# Tuning a nanobody against a DUF3168 protein

Our target was a DUF3168 domain-containing protein from Jeotgalibacillus proteolyticus.

Target sequence: MIKLRSHINSLLKTFNPRVYYQTRSASAAFPYIIYSFLPSFTEEELEVLPLDIDIWDNKTDTTEIEELASQLWKDLRQYHHIDKDMQFVIYRQSRMPELDEAETGLRRRKLTFHIRYFDRTI

Starting nanobody, numbered sequentially along the chain: EVQLQESGGGLVQAGGSLRLSCAASGRTDSIQAMGWFRQAPGKEREFVAEIMLLSGLAYYADSVKGRFTISRDNAKNTVYLQMNSLKPEDTAVYYCAALSEGSDEYDYWGQGTQVTVSS

Nothing here was tested at the bench; every structure and every effect on binding came from computation.

## 1. L99W

We began in the binder's CDR3, where Leu99 rested against the target's Pro17. If the binder took on L99W, the prediction went, its engagement with the target would be impaired.

Tryptophan kept Pro17 and reached the target's Arg18, and the binder gained contacts through Ala33 and Tyr60. However, its Ser55 lost its hydrogen bonds and its Leu57 left the target's Phe15. The big ring probably nudged CDR2 out of place. We kept the parent sequence.

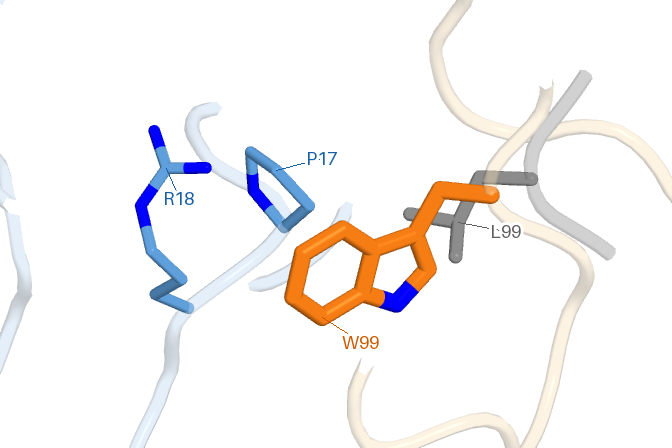
L99W beside target Pro17 and Arg18, with the old side chain gray, the new one orange and the target's residues blue. In every panel, a dashed line is a polar contact in that particular model; the description keeps to bonds found in a majority of the models.

## 2. Y59H

The binder's Tyr59, in CDR2, hydrogen-bonded to the target's Asn16 and Phe15 backbone, and packed against Asn16, Pro31 and Glu64. It was Y59H that came next, and predicted binding worsened sharply.

No reliable pose emerged. Histidine can form hydrogen bonds too, but it is shorter and presumably could not reach the same partners.

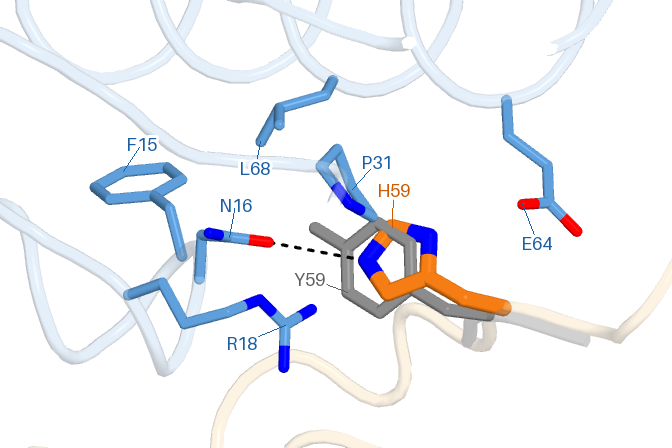
Y59H with target Phe15, Asn16, Pro31 and Glu64.

## 3. L57I

Nearby in CDR2, Leu57 lay against the target's Phe15, Glu67, Leu68 and Gln71. The L57I mutant's computed engagement with the target faded badly.

Its placement became uncertain. Isoleucine is as large and oily as leucine but branches closer to the backbone, so this patch seemed to care about shape.

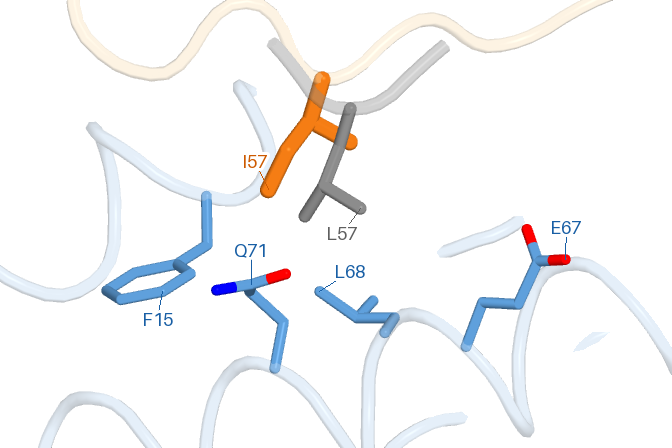
L57I among target Phe15, Glu67, Leu68 and Gln71.

## 4. S55V + S103T

Now consider a pair of swaps. Ser55, in CDR2, packed on the target's Phe15 and hydrogen-bonded to the Thr14 backbone and, through its own backbone, to Gln71. Ser103, in CDR3, only grazed the target's Lys13. Our note on S55V + S103T read: probably a much better binder.

Val55 gave up those hydrogen bonds but stayed on Phe15, while Thr103 still just brushed Lys13. A small hydrophobic group may suit that aromatic neighbor better than a hydroxyl, though we could not separate the two swaps. Both entered the parent sequence.

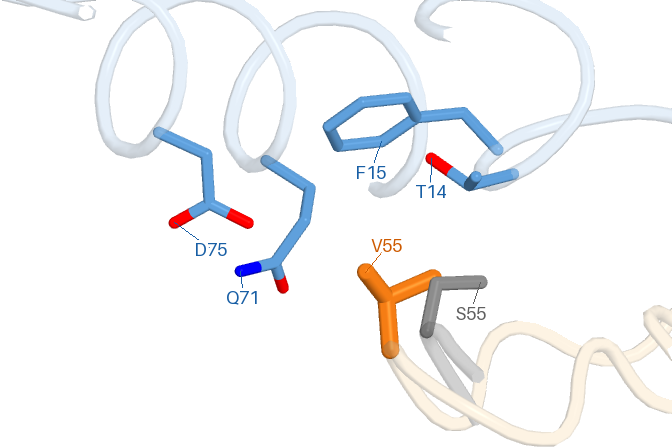
S55V near target Thr14, Phe15 and Gln71.

## 5. V55M + T103Y

We stayed with Val55, against the target's Phe15, and Thr103, at the fringe of its Lys13. Following V55M + T103Y, the modelled complex showed greatly impaired binding.

There was no dependable pose to inspect. Both replacements were larger, and either might have crowded the interface.

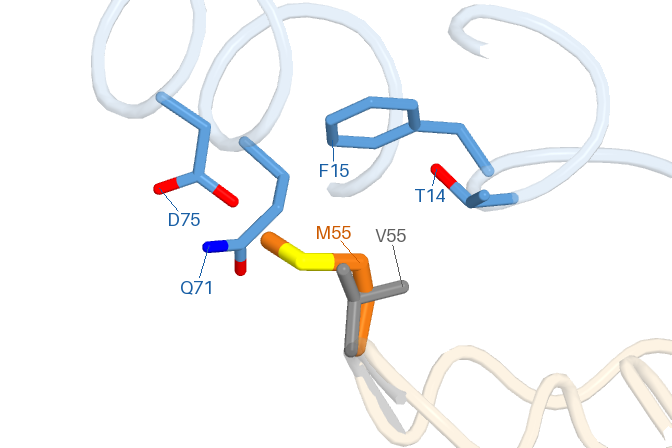
V55M near target Thr14, Phe15 and Gln71.

## 6. Y59W

Back we went to Tyr59, with its hydrogen bonds to the target's Phe15 and Asn16. If the binder took on Y59W, its engagement was expected to suffer severely.

The mutant found no convincing placement. Tryptophan is aromatic and can donate a hydrogen bond, but its wider ring and differently placed donor probably could not mimic tyrosine.

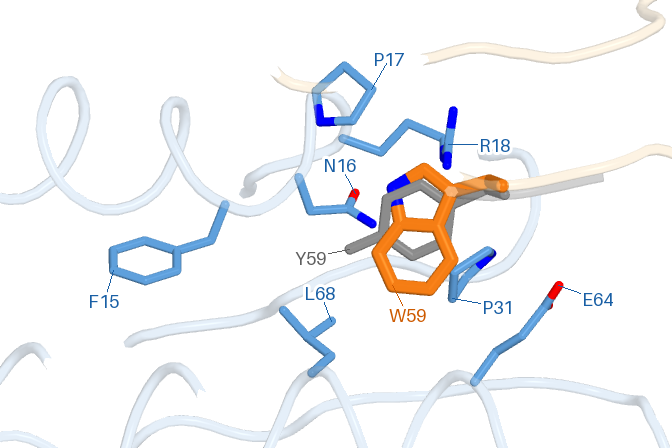
Y59W with target Phe15, Asn16, Pro31 and Glu64.

## 7. L54E + L99F

Here we had two binder leucines: Leu54 in CDR2, on the target's Thr14, and Leu99, on its Pro17. With L54E + L99F, predicted binding fell steeply.

The pose was unresolved. Glutamate put a charge on a packing contact, and phenylalanine added bulk where tryptophan had already fared poorly. Either could have been responsible.

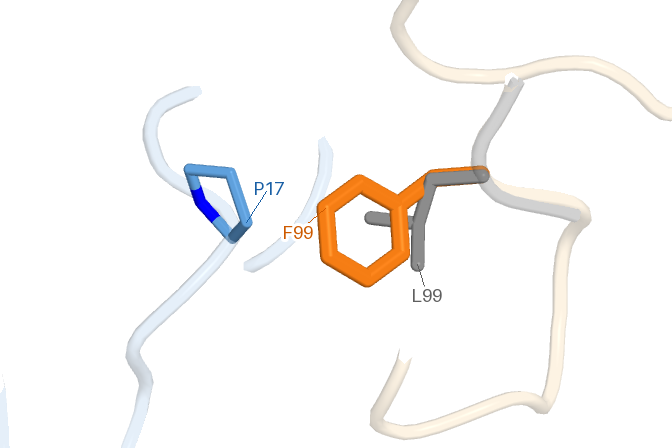
L99F beside target Pro17.

## 8. M52G + Y59R

Met52, in CDR2, stretched along target residues Thr14 through Pro17, while Tyr59 bonded to that same segment. The M52G + Y59R mutant's engagement likely weakened a great deal.

No trustworthy complex formed. Glycine removed a packing side chain, and arginine replaced a rigid ring with a flexible, charged one. Both plausibly hurt, in unknown shares.

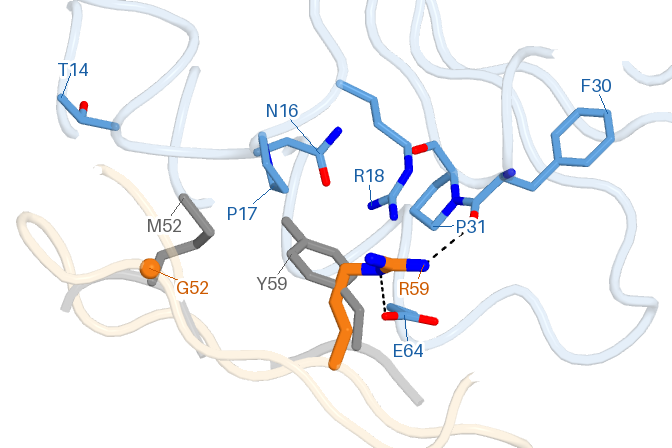
M52G + Y59R with target Thr14, Asn16, Pro17, Pro31 and Glu64.

## 9. Q32Y + M52Y

Over in CDR1, Gln32 leaned on the target's Lys13, and Met52, you will recall, covered its Thr14 through Pro17. Our verdict on Q32Y + M52Y was: probably a far worse binder.

The docking was too uncertain to read contacts from. Stiff rings may have fitted poorly where flexible chains had lain, though neither swap was tried alone.

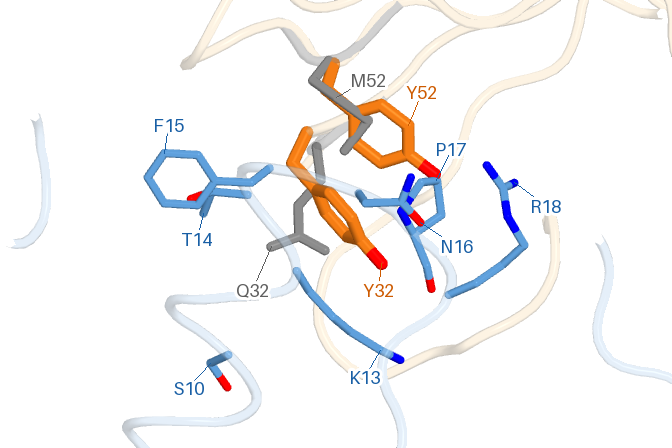
Q32Y + M52Y along target Lys13, Thr14, Phe15, Asn16 and Pro17.

## 10. Y59E

Remember that the ring of Tyr59 also touched the target's Pro31 and Glu64. Following Y59E, the complex showed much poorer computed binding.

It had no credible pose. Glutamate lacked tyrosine's ring and hydroxyl, and its negative charge may also have been unwelcome near Glu64.

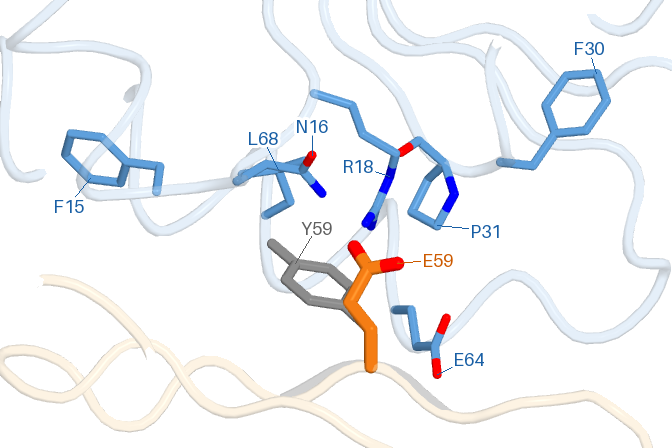
Y59E with target Phe15, Asn16, Pro31 and Glu64.

## 11. Q32N

Next, Gln32 was changed by itself, at its contact with the target's Lys13. If the binder took on Q32N, its engagement would likely be enhanced.

The shorter amide only skimmed the target's Lys13 and Thr14, while the binder's Val55 gained packing on Gln71. Perhaps trimming CDR1 let CDR2 settle closer, but the contacts did not fully explain the gain. Asn32 joined the parent sequence.

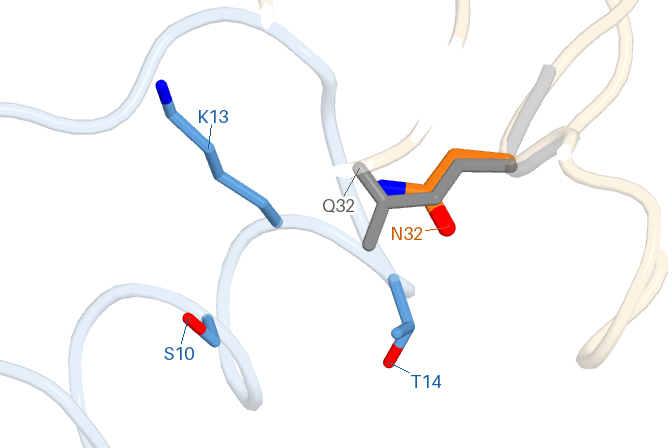
Q32N near target Ser10, Lys13 and Thr14.

## 12. Y59A

In this new parent sequence, Tyr59 still spanned the target's Phe15, Asn16, Pro31 and Glu64. For Y59A, the forecast was that binding worsened drastically.

No clear pose survived. A lone methyl group presumably supplied neither the ring's packing nor its polar reach.

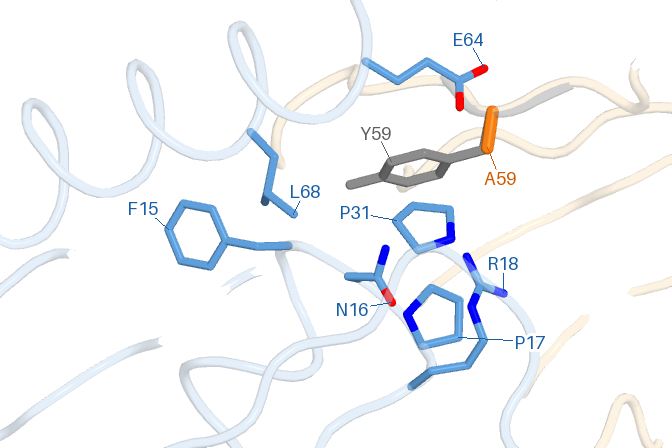
Y59A with target Phe15, Asn16, Pro31 and Glu64.

## 13. N32W + E50V

Asn32 lightly touched the target's Lys13 and Thr14. Glu50, in CDR2, packed on the target's Pro17 and formed a salt bridge with its Arg18. The N32W + E50V mutant's predicted engagement dropped heavily.

Trp32 packed on the target's Ser10 and Lys13, and the binder's Thr103 gained a backbone hydrogen bond to Lys13. Val50, though, held no lasting contact. Losing the salt bridge was a plausible cause, but the tryptophan could have contributed.

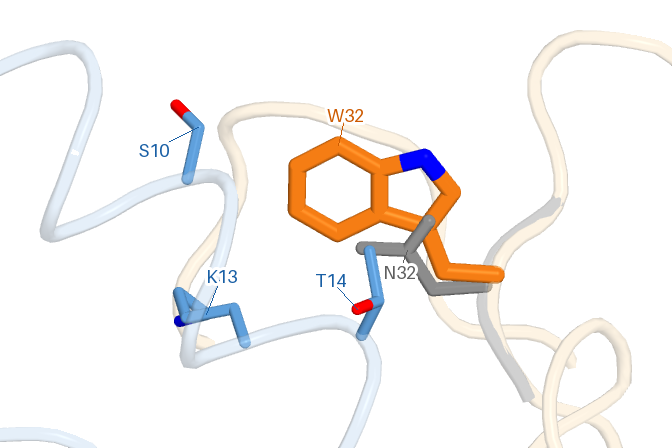
N32W near target Ser10, Lys13 and Thr14.

## 14. L57Y

We returned to Leu57, nestled among the target's Phe15, Glu67, Leu68 and Gln71. Against L57Y we wrote: probably a much weaker binder.

The nanobody could not be placed with confidence. Tyrosine was likely too bulky, which, together with the isoleucine result, suggested a site closely matched to leucine.

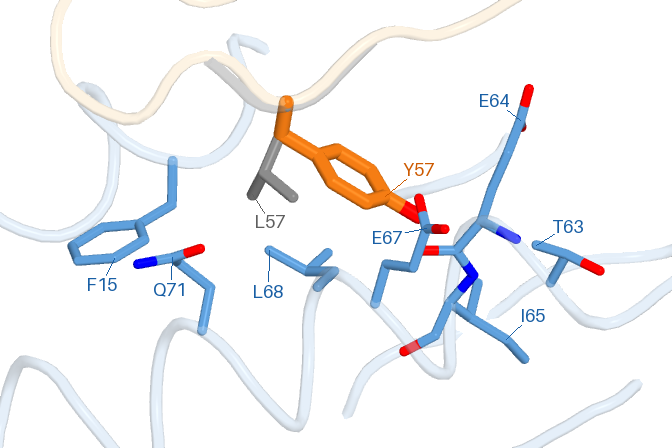
L57Y among target Phe15, Glu67, Leu68 and Gln71.

## 15. Y59F

What about removing just the hydroxyl from Tyr59, the residue bonded to the target's Asn16 and Phe15 backbone? Following Y59F, modelled binding was greatly impaired.

Phe59 still packed on the target's Pro31 and Glu64, but the hydrogen bonds and Asn16 packing vanished, and the binder's Leu57 lost the target's Phe15. The ring alone was apparently not enough; the hydroxyl seemed to anchor CDR2.

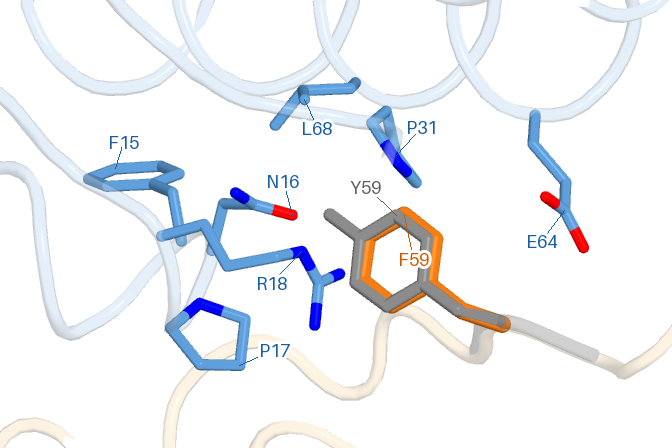
Y59F with target Phe15, Asn16, Pro31 and Glu64.

## What this target wanted

The best design carried Q32N + S55V + S103T. It was predicted to bind far better than the start, with a confidently modelled interface.

Final sequence: EVQLQESGGGLVQAGGSLRLSCAASGRTDSINAMGWFRQAPGKEREFVAEIMLLVGLAYYADSVKGRFTISRDNAKNTVYLQMNSLKPEDTAVYYCAALSEGTDEYDYWGQGTQVTVSS

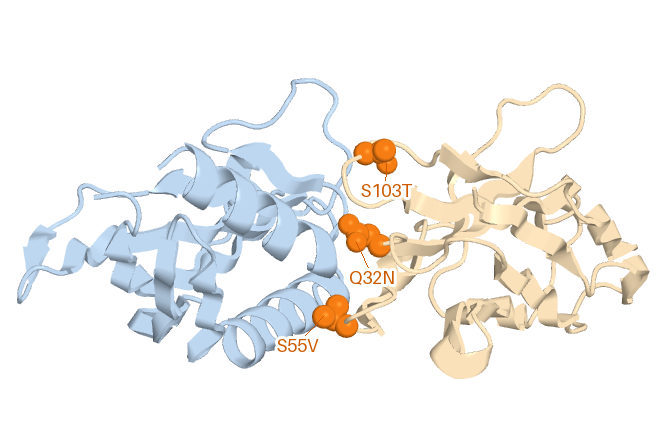
The final complex, target pale blue and binder pale orange, with side chains that differ from the start as orange spheres.

So what did the predictions favor? Above all, they favored a CDR2 fitted closely to the target's Thr14 through Arg18 and its helix around Leu68. Binder position 59 wanted tyrosine, with both ring and hydroxyl, and position 57 wanted leucine's particular shape. The best design also kept Glu50 paired with the target's Arg18, flexible Met52 along Thr14 through Pro17, and Leu54 on Thr14, though these were only ever changed in combination.

Around that core, modest side chains fared best: leucine at 99, asparagine at 32, and valine at 55 together with threonine at 103. Further predicted support came from the binder's Tyr60 backbone and Lys65 at the target's Glu64, Asp62 at its Lys59, and Asp104 at its Lys13.

The predictions argued against replacing Tyr59, reshaping Leu57 or adding bulk. Every mutant that introduced a large aromatic residue fared worse, even when it gained contacts.